Sequence changes in a designed mini-protein against a DUF7674 domain-containing protein

The target is the DUF7674 domain-containing protein from Fluviicola.

Target sequence: MMRNRNNYRRMNHLAELTKQYVLKGNFKRVNDCFAIAEHQLRTGSSEMKNAVVNGFLFSYSCFMEMNRAALNIPLPELLEKEYVKQVNAFGV

Starting binder sequence: MSEKEREVREAIEFVAEVAEDIVRDFPPEKQPEARKELEELLEEHAGLIEKAAKEKGLSLEELKKILDDILQDFLGGVMKIVRKLA

Predicted complex (target, then binder):
Amino acid sequence: MMRNRNNYRRMNHLAELTKQYVLKGNFKRVNDCFAIAEHQLRTGSSEMKNAVVNGFLFSYSCFMEMNRAALNIPLPELLEKEYVKQVNAFGV
Amino acid sequence: MSEKEREVREAIEFVAEVAEDIVRDFPPEKQPEARKELEELLEEHAGLIEKAAKEKGLSLEELKKILDDILQDFLGGVMKIVRKLA
Repeated sequence: MMRNRNNYRRMNHLAELTKQYVLKGNFKRVNDCFAIAEHQLRTGSSEMKNAVVNGFLFSYSCFMEMNRAALNIPLPELLEKEYVKQVNAFGV
Repeated sequence: MSEKEREVREAIEFVAEVAEDIVRDFPPEKQPEARKELEELLEEHAGLIEKAAKEKGLSLEELKKILDDILQDFLGGVMKIVRKLA
């Protein structure tokens, strides 16, 4: 279960901001949001890393499935690795 | 409330929040179909969470593990619905 709901909601909020920047075409801010999420993957507690994967990345990856503009923006290295793991785990 | 009860409530809230958030990401014309499929998935997994909550003799850590497995299965189902309808 997602152990820290506050961390989850923070990362889910970050995903929502990222989606809005994609829709507005503000790709610099999209990359800023990615950098925040990657920082937490490198340095966060296990609970925060889980929030990044299940809050930020899951939500944003679903958005990518719905939105071609998001597909054109590469994920940075750690988020990409987690995305591949997630897709493989779900059997999609 | 007990820690177990808190974990169960949080799991229910999580699946409900995910379902609503994902519906809102769909174009308005697809939202009714997305809502139908996601609410069916939600009801299924909420039922599994409630069944786990009634299981006697579980430690807190055992309950957390069962809930984590249910939630990961739910997220996989969500992604499958998204790929189906996107």

Every statement about structure or binding here is drawn from computed models, not from laboratory measurement.

1. Trial 1 makes one mutation, p.Val82Tyr, in helix 3 of the starting binder, which is the best design so far. By the model's reckoning, the variant is a far weaker binder than that design. Val82 rests against the target's Cys62, Glu65 and Met66. With Tyr82 the model gives no reliable placement, so the new contacts cannot be read. A likely reason is size: the site holds a small aliphatic side chain, and tyrosine is much larger. The starting binder stays in place.

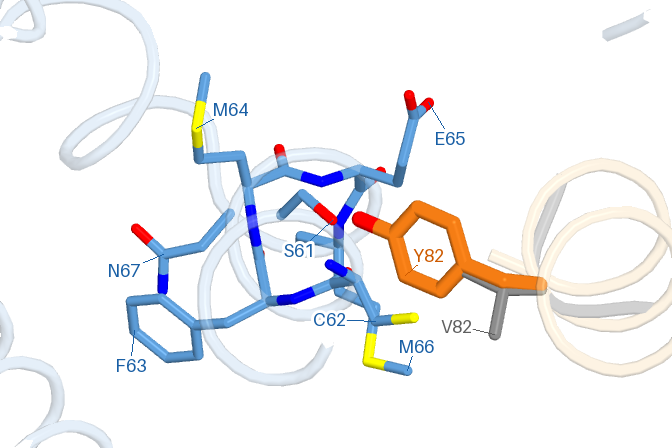
Close-up of p.Val82Tyr laid onto the earlier design's pose, with the old side chain in gray, the new one in orange and target residues including Cys62, Glu65 and Met66 in blue. The close-ups each come from a single predicted structure, whose polar contacts are dashed; the discussion ignores those that don't recur across predictions.

2. Trial 2 combines p.Glu10Ser, p.Val18Leu and p.Asp21Glu, all in helix 1. Bottom line on the trio: poorer predicted binding. Ser10 still touches the target's Arg5, but without glutamate's negative charge. Leu18 lies more firmly against the target's Phe58 than Val18 does. Glu21 gains a salt bridge with the target's Lys19 and a hydrogen bond to its Ser59, yet it also crowds the target's Glu16, a residue of like charge. That repulsion may offset the gains, though the trial cannot separate the three mutations. None is kept.

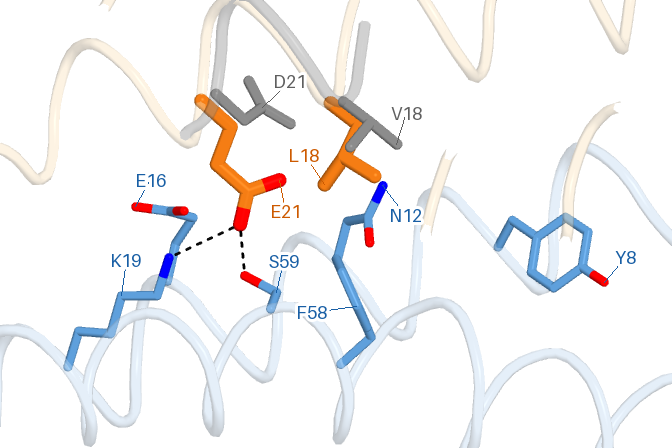
Close-up of p.Asp21Glu and p.Val18Leu, with target residues including Tyr8, Glu16, Lys19, Phe58 and Ser59.

3. Trial 3 makes p.Val78Ile in helix 3. The predicted affinity of this variant, set against the best design so far, comes out behind. Val78 and Ile78 both sit against the target's Phe58, so the main contact is unchanged. Elsewhere, the binder's Asp21 gains a hydrogen bond to the target's Asn12, while its Glu10 loses touch with the target's Arg5. These shifts do not clearly explain the result; the extra carbon of isoleucine may simply fit less well. Val78 is retained.

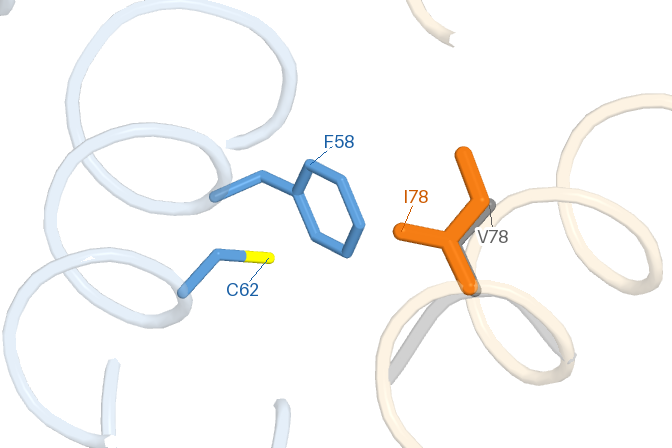
Close-up of p.Val78Ile, with the target's Phe58 and Cys62.

4. Trial 4 makes p.Ala86Phe at the binder's last residue, in a loop. Per the model, binding after this mutation, relative to the best design so far, moves sharply downward. Ala86 touches the target's Met66; Phe86 reaches both Met66 and Glu65. Meanwhile the binder's Met79 and Lys80 lose their contacts with the target's Val92. One inference is that a large nonpolar ring is poorly suited to a place beside the charged Glu65. Ala86 remains.

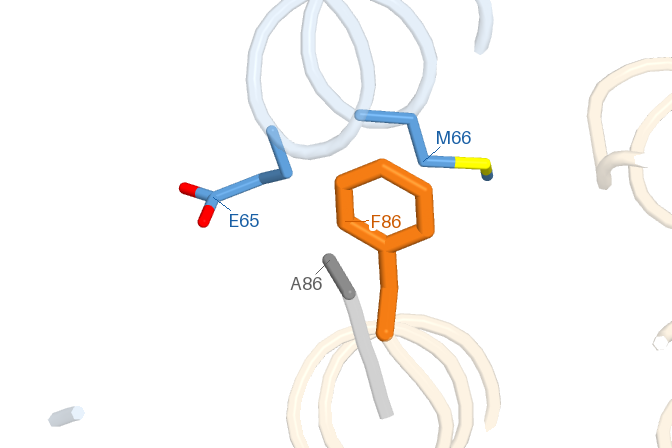
Close-up of p.Ala86Phe, with the target's Glu65 and Met66.

5. Trial 5 combines p.Glu10Arg in helix 1 with p.Leu67Asp and p.Gln72His in helix 3. Relative to the best design so far, the three together are predicted to weaken the association with the target. Glu10 lies against the target's Arg5, whereas Arg10 makes no lasting contact, plausibly because two positive charges repel. Leu67 has only a slight contact with the target's Met1, and Asp67 has none. His72 makes a fuller contact with the target's Phe90 than Gln72 does. The separate contributions stay unknown, and the set is not adopted.

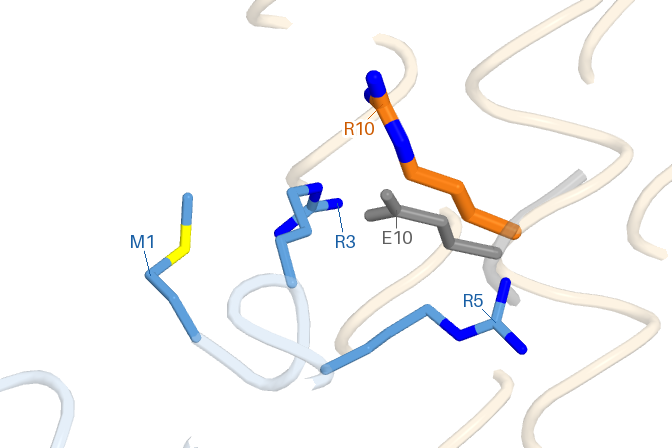
Close-up of p.Glu10Arg, with the target's Met1, Arg3 and Arg5.

6. Trial 6 makes p.Gln72Tyr in helix 3. By the model's reckoning, the variant is a far weaker binder than the best design so far. Gln72 only grazes the target's Asn54 and Phe90, while Tyr72 lies squarely against Phe90. At the target's Val92, however, the binder's Met79 and Arg83 both lose contact, and Arg83 also loses its hydrogen bond to the Val92 backbone. The added ring is probably too bulky for this position, despite its aromatic neighbor. Gln72 stays.

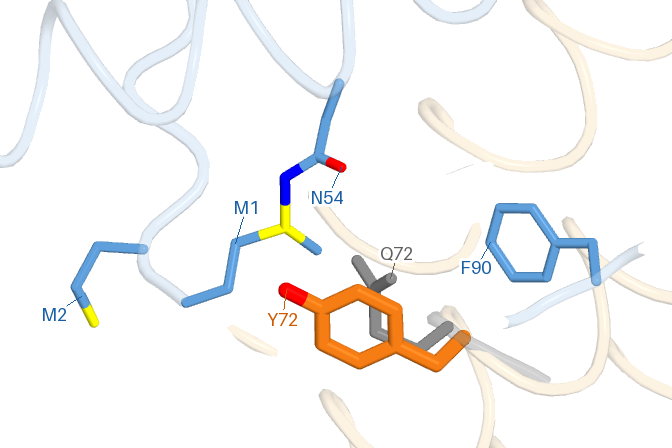
Close-up of p.Gln72Tyr, with the target's Met1, Met2, Asn54 and Phe90.

7. Trial 7 combines p.Glu13Asn in helix 1, p.Leu71Phe in helix 3 and p.Ala86Leu in the final loop. Bottom line on the trio: much poorer predicted binding. Asn13 loses the faint contacts Glu13 has with the target's Arg5 and Arg9. Phe71 exchanges the target's Met1 and Met2 for Tyr8. Leu86 touches Glu65 as well as Met66, and the binder's Met79 and Lys80 again lose the target's Val92. The larger side chain at position 86 may contribute, but the trial does not isolate it. All three mutations are dropped.

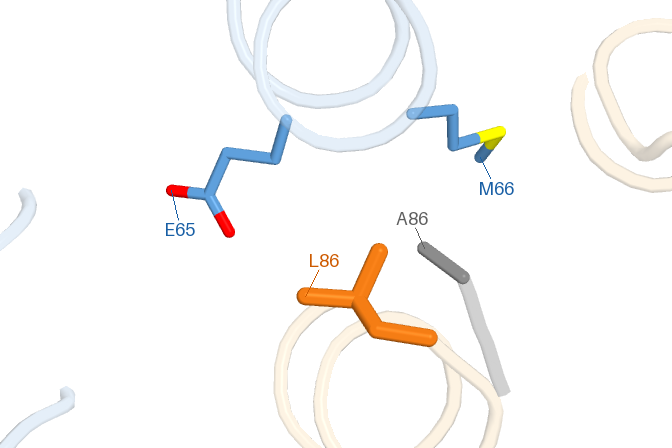
Close-up of p.Ala86Leu, with the target's Glu65 and Met66.

8. Trial 8 makes p.Leu75Arg in helix 3. The predicted affinity of this variant, set against the best design so far, comes out ahead. Arg75 touches the same target residues as Leu75: Asn54, Phe58 and Phe90. The binder's Met79 even loses its contacts with the target's Ser61 and Cys62. The contact list therefore does not account for the gain; arginine's long, charged side chain may suit a site that mixes polar Asn54 with two aromatic rings. The Arg75 variant becomes the best design so far.

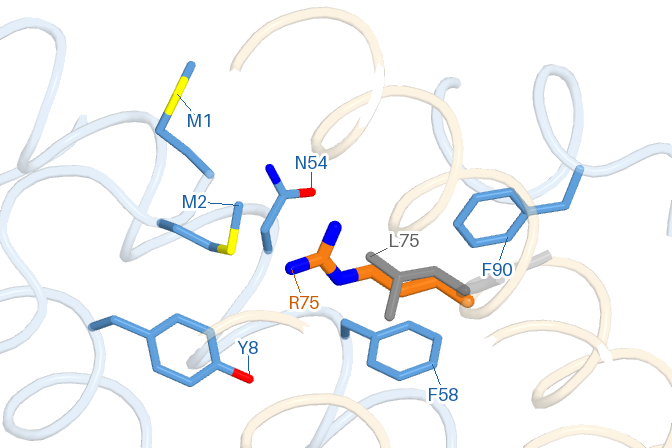
Close-up of p.Leu75Arg, with target residues including Asn54, Phe58 and Phe90.

9. Trial 9 makes p.Arg75His in that new design. Per the model, binding after this mutation, relative to the best design so far, moves downward. His75 keeps the contacts with the target's Asn54, Phe58 and Phe90. The binder's Glu17 gains a salt bridge with the target's Arg5, and Met79 regains Ser61 and Cys62. The prediction falls despite these additions, perhaps because histidine is shorter and less reliably charged than arginine. Arg75 is kept.

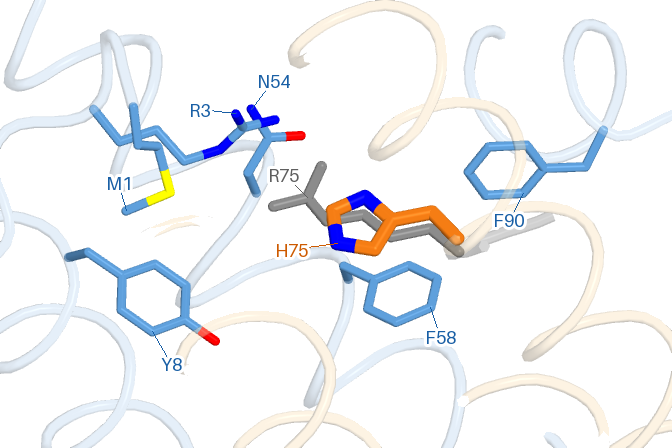
Close-up of p.Arg75His, with target residues including Asn54, Phe58 and Phe90.

10. Trial 10 combines p.Glu13Asp and p.Asp25Pro in helix 1 with p.Gln72Arg in helix 3. Relative to the best design so far, the three together are predicted to weaken the association with the target greatly. Asp25 forms a salt bridge with the target's Lys19 and touches Met66, although the target's like-charged Glu16 is near. Pro25 keeps Met66 and gains Phe63, but it cannot replace the salt bridge, a probable cost. Asp13 and Arg72 make only marginal contacts. New polar links form from the binder's Arg24 to the target's Glu16 and from Arg75 to Asn54. The mutations are not separated, and none is carried forward.

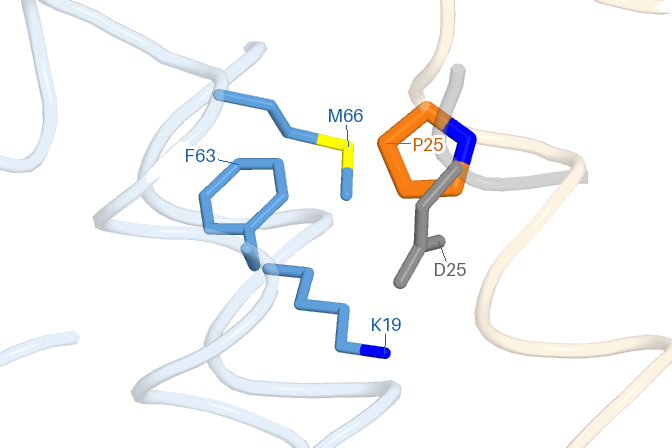
Close-up of p.Asp25Pro, with the target's Lys19, Phe63 and Met66.

11. Trial 11 combines p.Glu7Asp and p.Asp21Gln in helix 1 with p.Met79Phe in helix 3. By the model's reckoning, the variant is about as good a binder as the best design so far. Asp7 adds only slight contact with the target's Met1 and Met2. Gln21 replaces a negative charge near the target's Glu16 with hydrogen bonds to Asn12, Glu16 and Ser59. Phe79 gives up Phe58 but reaches Ser61, Glu65 and Val87 while keeping Phe90 and Val92. The binder's Asp68 loses Met1, and Arg83 loses its hydrogen bond to the Val92 backbone. Gains and losses may balance. The design is left unchanged.

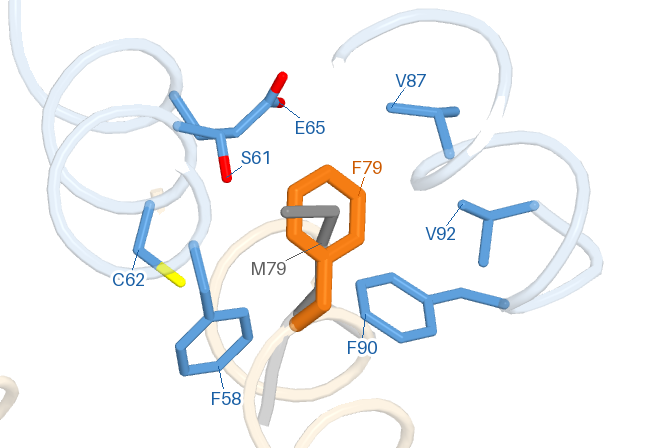
Close-up of p.Met79Phe, with target residues including Phe58, Ser61, Glu65, Phe90 and Val92.

12. Trial 12 combines p.Glu7Trp and p.Glu10Asp in helix 1 with p.Arg75His in helix 3. Bottom line on the trio: poorer predicted binding. Trp7 gains contact with the target's Met1 and Arg3. Asp10 loses the salt bridge that Glu10 forms with the target's Arg5, plausibly because its side chain is shorter. His75 again keeps Asn54, Phe58 and Phe90. As p.Arg75His alone is also predicted to weaken binding, it may account for some of the drop. The best design so far stands.

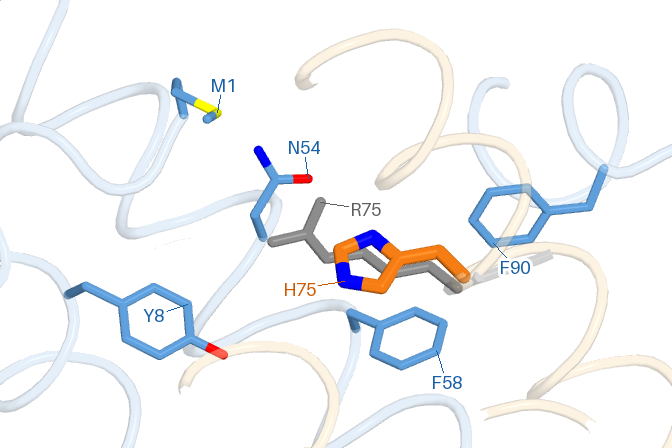
Close-up of p.Arg75His in the triple variant, with target residues including Asn54, Phe58 and Phe90.

13. Trial 13 makes p.Lys64Gly in helix 3. The predicted affinity of this variant, set against the best design so far, comes out about even. Lys64 only brushes the target's Arg3, and Gly64 only brushes Met1. With so little contact on either side of the mutation, a small effect is unsurprising. Lys64 is retained.

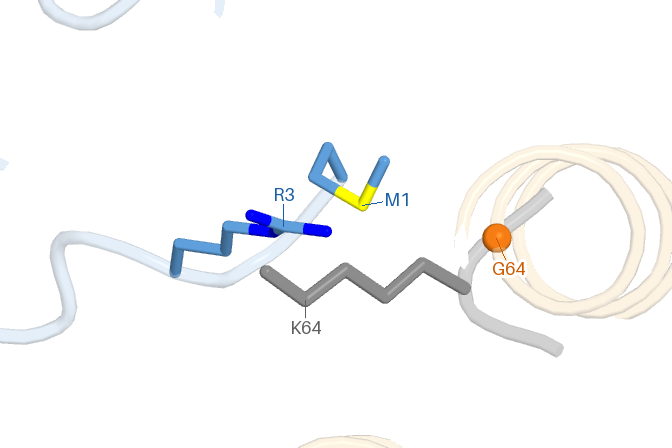
Close-up of p.Lys64Gly, with the target's Met1 and Arg3.

14. Trial 14 combines p.Glu10Val and p.Phe14Tyr in helix 1 with p.Asp68Asn in helix 3. Per the model, binding after these mutations, relative to the best design so far, moves neither clearly up nor down. Val10 loses the salt bridge with the target's Arg5, but the binder's Glu13 forms one instead, which may compensate. Tyr14 keeps the target's Tyr8, loses Met2 and hydrogen-bonds to the Asn54 backbone. Asn68 loses Met1, which the binder's Arg6 and Arg9 now touch. The trio is not adopted.

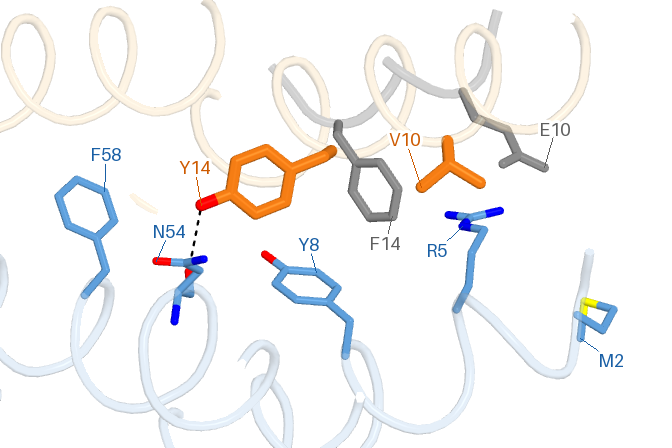
Close-up of p.Phe14Tyr and p.Glu10Val, with target residues including Met2, Arg5, Tyr8 and Asn54.

15. Trial 15 makes p.Asp68Leu in helix 3. Relative to the best design so far, this mutation is predicted to leave the association with the target about the same. Asp68 and Leu68 both touch the target's Met1. Leucine is the more natural partner for a nonpolar methionine, yet the model shows no clear benefit. Asp68 stays.

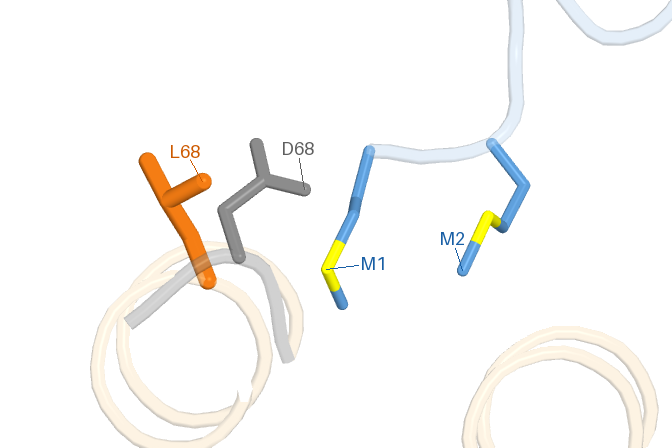
Close-up of p.Asp68Leu, with the target's Met1 and Met2.

16. Trial 16 combines p.Phe14Leu and p.Asp21Gln in helix 1 with p.Arg83Leu in helix 3. By the model's reckoning, the variant is a stronger binder than the best design so far. Leu14 keeps the target's Tyr8 but loses Met2. Gln21 hydrogen-bonds to Asn12, Glu16 and Ser59, and removing the negative charge near Glu16 may help. Leu83 still touches Glu65 and Val92 but gives up a salt bridge with Glu65 and a hydrogen bond to the Val92 backbone. The binder's Glu17 gains a salt bridge with Arg5, while Met79 gains Cys62 and loses Val92. The credit cannot be divided. All three mutations are carried forward.

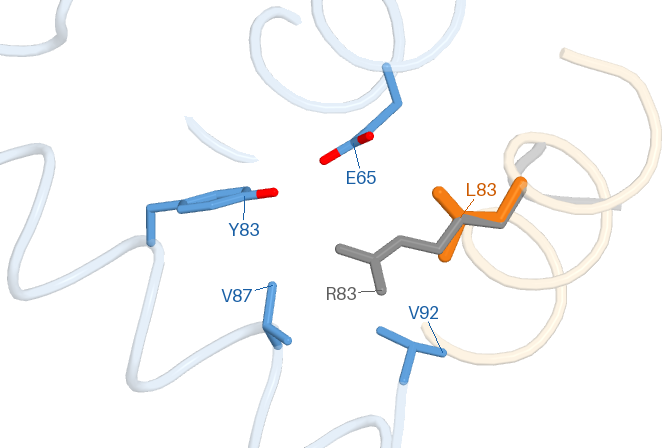
Close-up of p.Arg83Leu, with target residues including Glu65, Val87 and Val92.

17. Trial 17 makes p.Glu13Gln in helix 1. Bottom line on this mutation: predicted binding is about unchanged. Glu13 has only a faint contact with the target's Arg5, and Gln13 has none that lasts. Losing so marginal a contact plausibly costs little. Glu13 is kept.

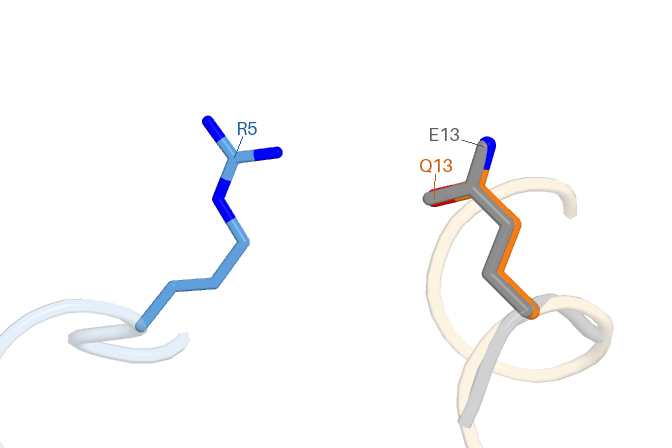
Close-up of p.Glu13Gln, with the target's Arg5.

The overall best is therefore the design from trial 16, which carries p.Phe14Leu, p.Asp21Gln, p.Leu75Arg and p.Arg83Leu and is predicted to bind far better than the starting binder.

Final binder sequence: MSEKEREVREAIELVAEVAEQIVRDFPPEKQPEARKELEELLEEHAGLIEKAAKEKGLSLEELKKILDDILQDFRGGVMKIVLKLA

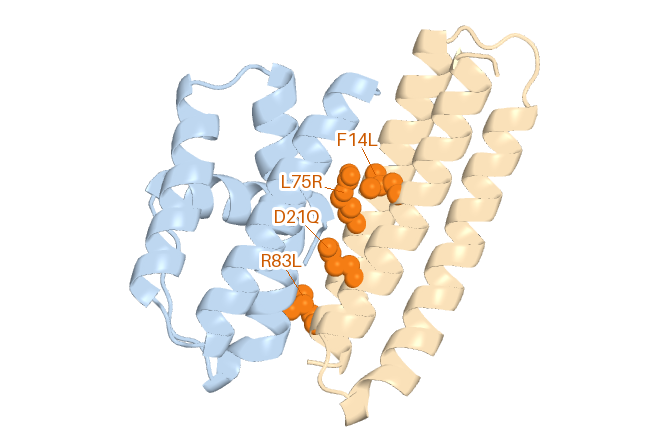
The whole final complex, with the target in pale blue, the binder in pale orange and the side chains that differ from the start as orange spheres.

What the predictions favor on this target is a nonpolar core edged with well-placed polar groups. In helix 3, Val78 faces the target's Phe58 and Val82 faces Cys62 and Met66; both positions favor valine over the larger side chains tried. Met79 spans Phe58, Ser61, Cys62 and Phe90. Position 75 favors arginine over leucine or histidine beside Asn54, Phe58 and Phe90. In helix 1, Glu17 pairs with the target's Arg5 and Arg9, and Asp25 with Lys19; acidic side chains suit these basic partners. Glutamine at position 21 is promising near Glu16, and leucine is acceptable at positions 14 and 83, but these three were only tested in combinations.

The predictions advise against bulk at positions 78 and 82, and against phenylalanine at position 86, where leucine also appears in a much weaker combination. Tyrosine at position 72 is strongly disfavored, and the combinations with histidine or arginine there also fall. Positions 13, 64 and 68 tolerate at least one single mutation with little predicted change. Above all, an added contact is not proof of better binding: several variants gain contacts while their predicted binding declines.